Fitting a minibinder to Csm2

How can a small protein grip a surface that is partly oily and partly charged? This site on Csm2, a CRISPR system Cms protein from Armatimonadota, mixes aromatic rings and methionines with arginines, lysines and acids. A binder must cover the nonpolar parts while leaving the charges access to water or a partner.

Target sequence (possibly one domain of the protein): MNQQRRDDRGGRPPHQGGQQPQSAVNYQAMTDYFDEKGNLRKDVFVKWPKEIADNIRVSRTNMRRAFDLVSSMNFRIKMGEDRQAVLSSGIGSLHRFAQYQAGRDRTWDEAKRFIHPHCEAVLKDDKNFEGFYQLFQSVMAYLRR

Starting binder, 72 residues: MDDDISSLSEAQQKIYRLYKRLRNKAEDAFDDSEDYDTDDEDDPAAYVAVFNYIDELQDFLIKYLKKSEASQ

Folding the sequences together gives this model.
């Protein structure tokens, strides 16, 4: 009678033990983007972005909204607007955006935990912006659909 | 409300909107790919390479625009 339509509707309690988010990720520790030669660390391209993306529950399409703020800051700096003025305003906006999204939708909680420490790192030293941009772009590549 | 480029000239804003359009089309193509595997480092590397190319195109257009504006 139940040939092909067997399934695991609510019958997989032990299987769900591995679904925990990686909430213990130390996002602030990933803000040391550059080695002592001034090159981006290898971790920026694979290890960190994969770990970040594995914990984020926001879709790539929705994370793109946050990344758009970073892309616009990058463009305005390329066009010659004052770097510190652009970053002070734009990083503040990104920080508030992540706070607002997480306040209304818990799926943004982990994205905020990523975004906030990196915003703070850029505000402390604006040279960190290029590292943050590259890390965030790499995170986009590792996001699940 | 998301990105604020209103301080830029219309020509500069057109370059940014082209960048966003190209990026969004590339992301849609990756989102439509059923074979994209984040555990295969080659796939995320291809993603990043595409966006680096789009950034390079933008840099070229910016250089051209700045040369054009300097000729005024």

Every structure and outcome here comes from computation, with nothing measured in a laboratory. Each design is made from the running best and compared with it, beginning with the starting binder.

What happens with Arg23→His and Glu27→Leu, both in the binder's second helix? Prediction: the modelled interface deteriorates. Arg23 and Glu27 form salt bridges with the target's Asp68 and Arg64, respectively. In a shifted pose, His23 instead rests on the target's Phe67 and hydrogen-bonds to Ser71, while Leu27 only lies against Arg64. Losing the charge pairs is a plausible cause, though the two changes cannot be separated here.

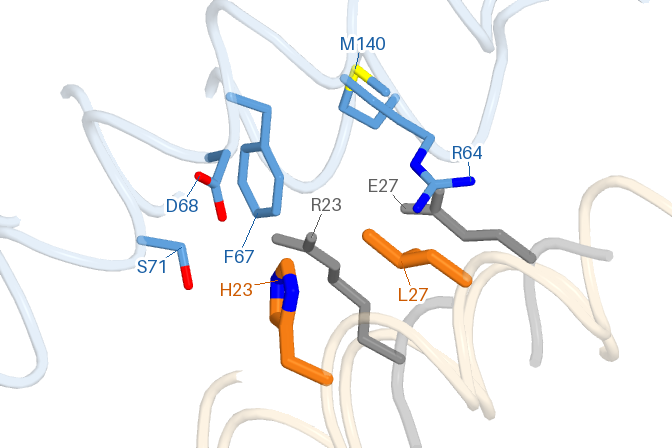
Arg23→His and Glu27→Leu beside the target's Arg64, Phe67, Asp68 and Ser71, with old side chains gray, new ones orange and target residues blue. Only one of the repeated predictions is pictured each time, with dashes for its possible hydrogen bonds; only those that persist from model to model count as bonds in the text.

How does Asp2→Val, at the binder's N-terminus, fare? Prediction: it scores about level with the running best. Asp2 grazes the target's Leu69 and Phe97, and valine grazes only Leu69. A nonpolar side chain probably gains little when it buries so little surface.

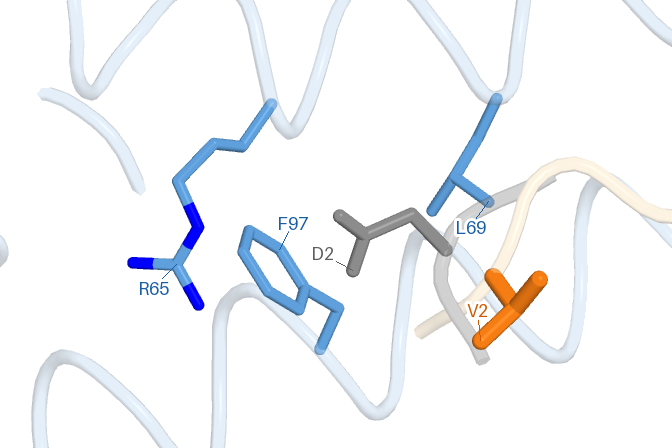
Asp2→Val with the target's Arg65, Leu69 and Phe97.

What about Asp3→Asn in the binder's first helix, with Asp39→Glu in the loop after its second? Prediction: the modelled interface is essentially unchanged. Asp3 sits against the target's Asp68, a like charge, whereas Asn3 has no lasting contact. Glu39 preserves the salt bridge to the target's Lys50 but comes near its Asp54. One repulsion may simply replace another.

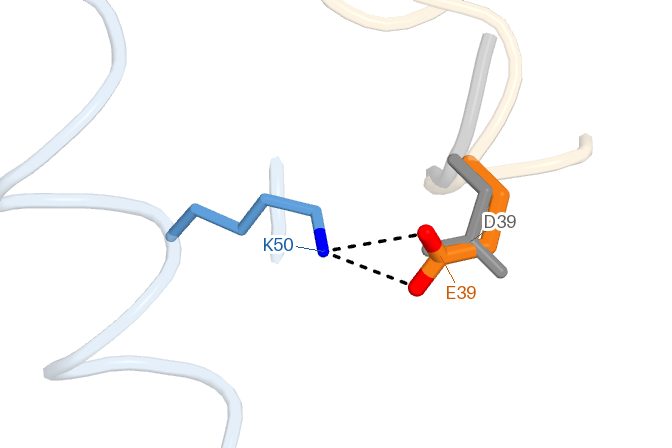
Asp39→Glu with the target's Lys50.

Does Ser7→Glu, in the binder's first helix, make a difference? Prediction: the design holds roughly even. Serine hydrogen-bonds to the target's Glu81, while glutamate, an unsuitable partner for another acid, finds no stable contact. That hydrogen bond appears dispensable.

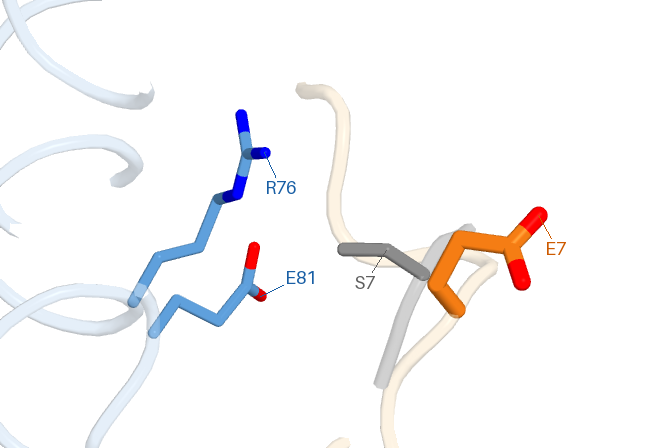
Ser7→Glu with the target's Arg76 and Glu81.

What follows from Asn24→Pro in the binder's second helix? Prediction: the change is expected to destabilize the complex. Proline lies against the target's Arg64, which asparagine only brushes, but the binder's Arg23 loses its salt bridge to the target's Asp68. Proline cannot donate a backbone hydrogen bond, so it may distort the helix that positions these residues.

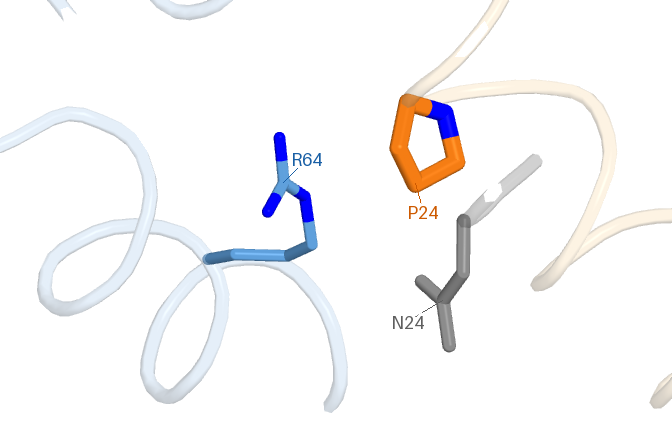
Asn24→Pro with the target's Arg64.

How do Leu8→Ile, in the binder's first loop, and Phe30→Tyr, in its second helix, compare? Prediction: together they score much like the running best. Leu8 touches the target's Phe75, Arg76, Met79 and Glu81; isoleucine keeps Phe75 and Met79 as the pose shifts. Position 30 stays peripheral, skimming the target's Ala141 instead of Arg60. Both swaps largely preserve the chemistry, which may explain the tie.

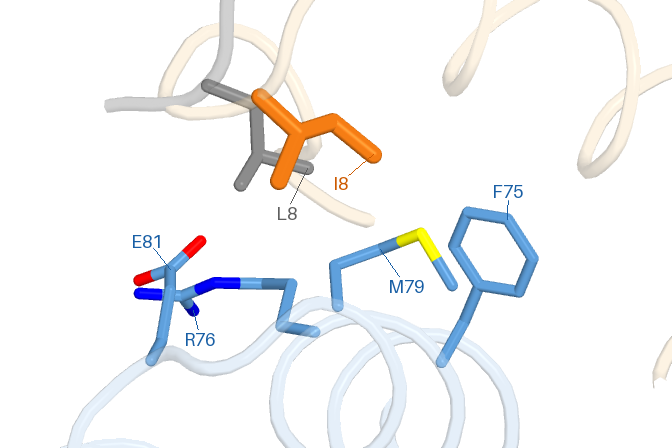
Leu8→Ile with the target's Phe75, Arg76, Met79 and Glu81.

What does Asp4→Phe do in the binder's first helix? Prediction: the modelled interface improves. Asp4 meets the target's Arg76 through a hydrogen bond involving backbone, whereas phenylalanine lies against both Phe75 and Arg76. An aromatic ring suits another ring and the long flank of an arginine, so added burial is a likely reason. This design becomes the running best.

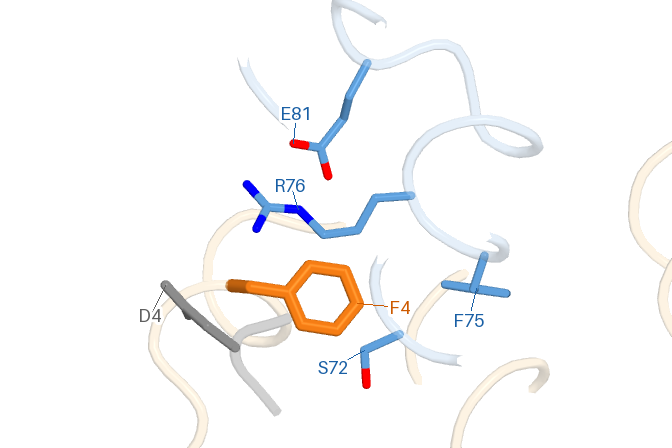
Asp4→Phe with the target's Ser72, Phe75, Arg76 and Glu81.

How does Gln58→Arg, in the binder's third helix, turn out? Prediction: it scores above the running best. Both side chains rest on the target's Phe75, and arginine brings a like charge near Lys78, so the local contacts do not readily explain the gain. Changes elsewhere may help: the binder's Tyr19 settles onto Phe75, and its Asp28 pairs with the target's Arg64. Arg58 is carried forward with Phe4.

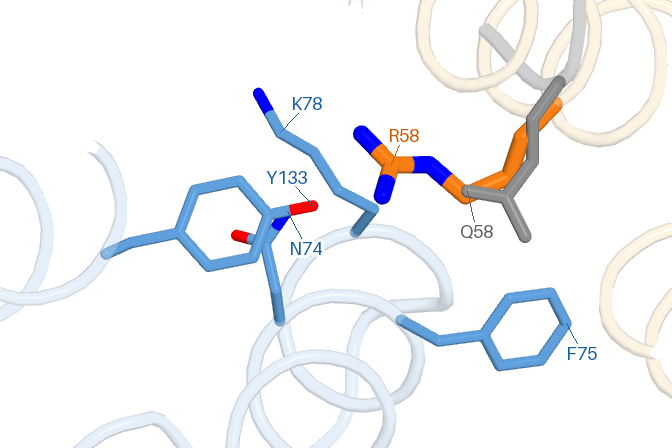
Gln58→Arg with the target's Asn74, Phe75, Lys78 and Tyr133.

What is the effect of Asp28→Asn in the binder's second helix? Prediction: the modelled interface neither improves nor deteriorates appreciably. The salt bridge to the target's Arg64 gives way to a glancing touch. The binder's Glu27 and Asp31 also meet that arginine, which may make Asp28 redundant.

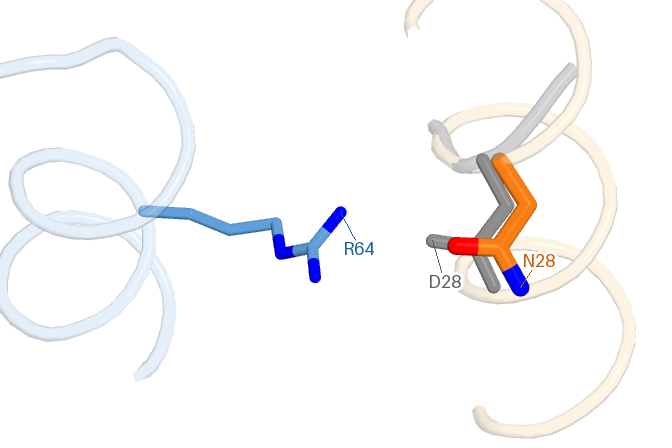
Asp28→Asn with the target's Arg64.

What happens with Asp55→Tyr in the binder's third helix? Prediction: the design scores far below the running best. Asp55 sits against the target's Tyr133 and hydrogen-bonds to it. With tyrosine, the binder cannot be placed reliably, so its new contacts are unknown. A bulky ring may not fit where a short hydrogen-bond acceptor does.

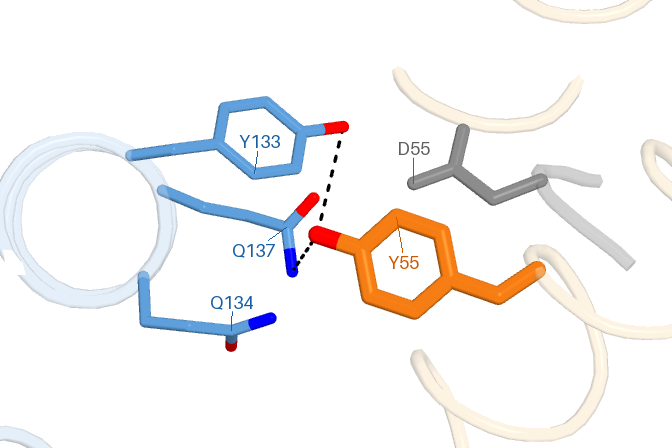
Asp55→Tyr with the target's Tyr133, Gln134 and Gln137.

How does Met1→Phe, at the binder's N-terminus, perform? Prediction: the modelled interface deteriorates sharply. Phenylalanine packs against the target's Leu69, which methionine hardly reaches. Meanwhile the binder's Phe4 leaves the target's Phe75 and Glu81, and its Tyr19 also leaves Phe75, although its Leu8 moves in. The new ring may pull the first helix out of position, but the contacts do not account for so large a drop.

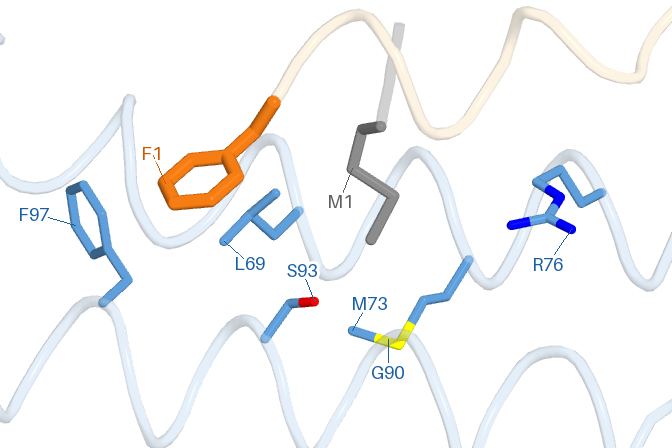
Met1→Phe with the target's Leu69, Met73, Arg76 and Phe97.

What does Glu27→Leu do by itself in the binder's second helix? Prediction: it is expected to destabilize the complex greatly. In the running best, Glu27 lies along the target's Arg64 without a salt bridge; leucine touches both Arg60 and Arg64. Farther away, the binder's Phe4 and Tyr19 lose the target's Phe75. Both designs with Leu27 fall behind, suggesting that these arginines prefer a negative neighbor even without direct pairing.

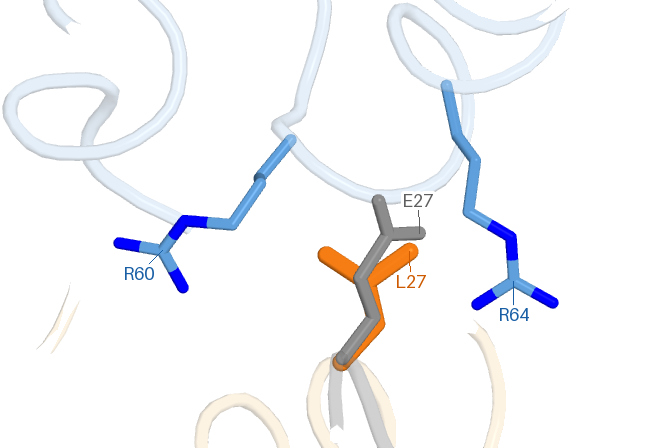
Glu27→Leu with the target's Arg60 and Arg64.

What comes of Tyr19→Leu and Asp31→Gln, both in the binder's second helix? Prediction: the pair scores below the running best. Leucine scarcely reaches the target's Phe75, on which tyrosine rests. Asp31 forms salt bridges with the target's Arg60 and Arg64; in a shifted pose, glutamine touches Arg60 and hydrogen-bonds to the backbone of Ala141 and Leu143. The lost ring, the lost charge or both could be responsible.

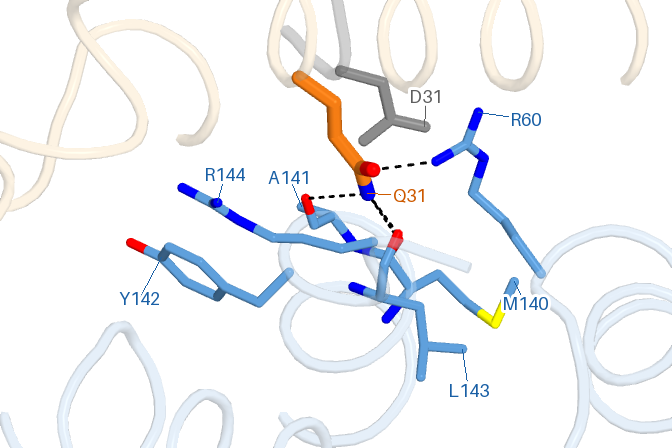
Asp31→Gln with the target's Arg60, Ala141 and Leu143, the old binder laid onto the new pose.

How do Lys20→Arg and Asp28→Gln, in that same helix, fare? Prediction: the modelled interface stays about as it is. Lys20 pairs with the target's Asp68, which arginine only skims, and Gln28 gives up the salt bridge to the target's Arg64 without a steady replacement. Water competes well for exposed charges, which may be why these losses cost so little.

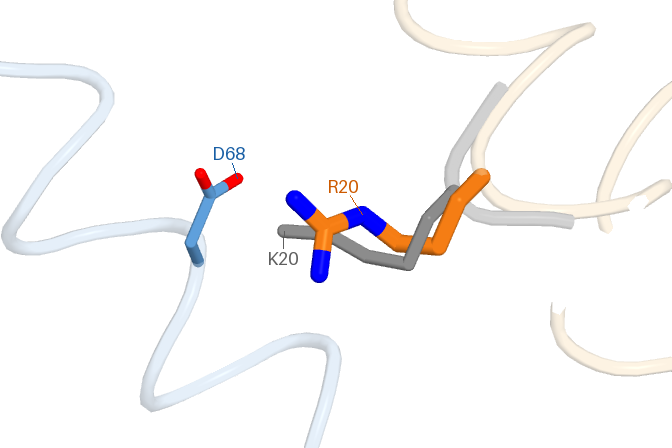
Lys20→Arg with the target's Asp68.

What happens with Leu8→Tyr and Thr38→Pro, in separate loops of the binder? Prediction: the modelled interface improves greatly. In the running best, Leu8 only brushes the target's Phe75 and Met79. Tyrosine lies against both and hydrogen-bonds to Glu81, its ring and hydroxyl suiting an oily patch with an acidic rim. Pro38 keeps threonine's contact with the target's Tyr142, adds Arg144 and may stiffen its loop. Neither change is tested alone, so the credit cannot be divided. Both join the running best.

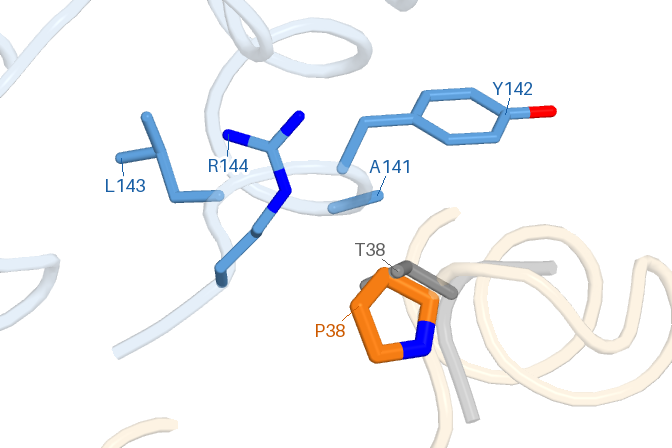
Thr38→Pro with the target's Ala141, Tyr142, Leu143 and Arg144.

What is the result of Tyr16→Arg in the binder's second helix? Prediction: the design scores far below the running best. Tyr16 rests on the target's Phe75, and the arginine variant yields no trustworthy binding pose. The change probably removes useful aromatic packing and forces a charge into a nonpolar cluster.

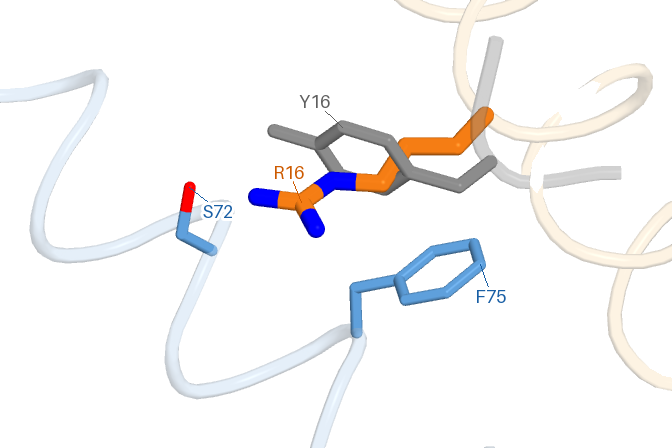
Tyr16→Arg with the target's Ser72 and Phe75, the variant laid onto the earlier design's pose.

The best design overall carries Asp4→Phe, Leu8→Tyr, Thr38→Pro and Gln58→Arg. It scores far above the starting binder, and its interface is predicted with confidence.

Final sequence: MDDFISSYSEAQQKIYRLYKRLRNKAEDAFDDSEDYDPDDEDDPAAYVAVFNYIDELRDFLIKYLKKSEASQ

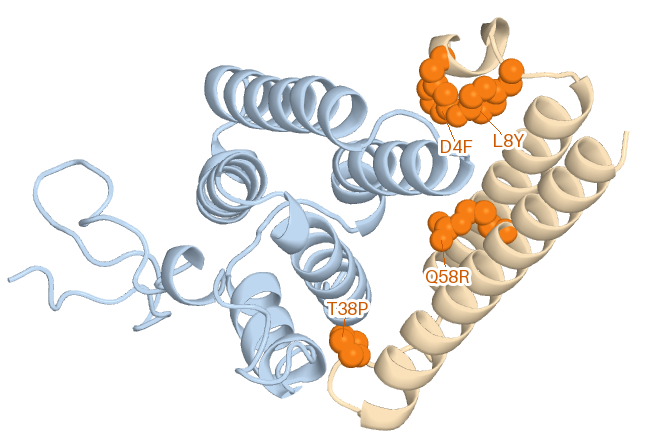
The whole final complex, with the target pale blue, the binder pale orange and side chains that differ from the start as orange spheres.

What, then, does this target want? The predictions favor generous cover for its Phe75, Arg76 and Met79, supplied by aromatic rings at binder positions 4, 8, 16 and 19, with Ile15, Ile62 and the long side chain of Arg58 alongside. The evidence is clearest for positions 4 and 16, since 8 and 19 change only in pairs. At the other end, the binder's Pro38, Pro44 and Tyr47 cover the target's stretch from Met140 to Arg144, though their separate contributions are untested.

The predictions also favor acids at binder positions 27 and, less certainly, 31, facing the target's Arg60 and Arg64, and a small hydrogen-bond acceptor at 55, facing its Tyr133. The salt bridges from binder positions 20 and 28 appear optional. In the binder, they argue against proline at 24, leucine at 27, arginine at 16, phenylalanine at 1 and tyrosine at 55.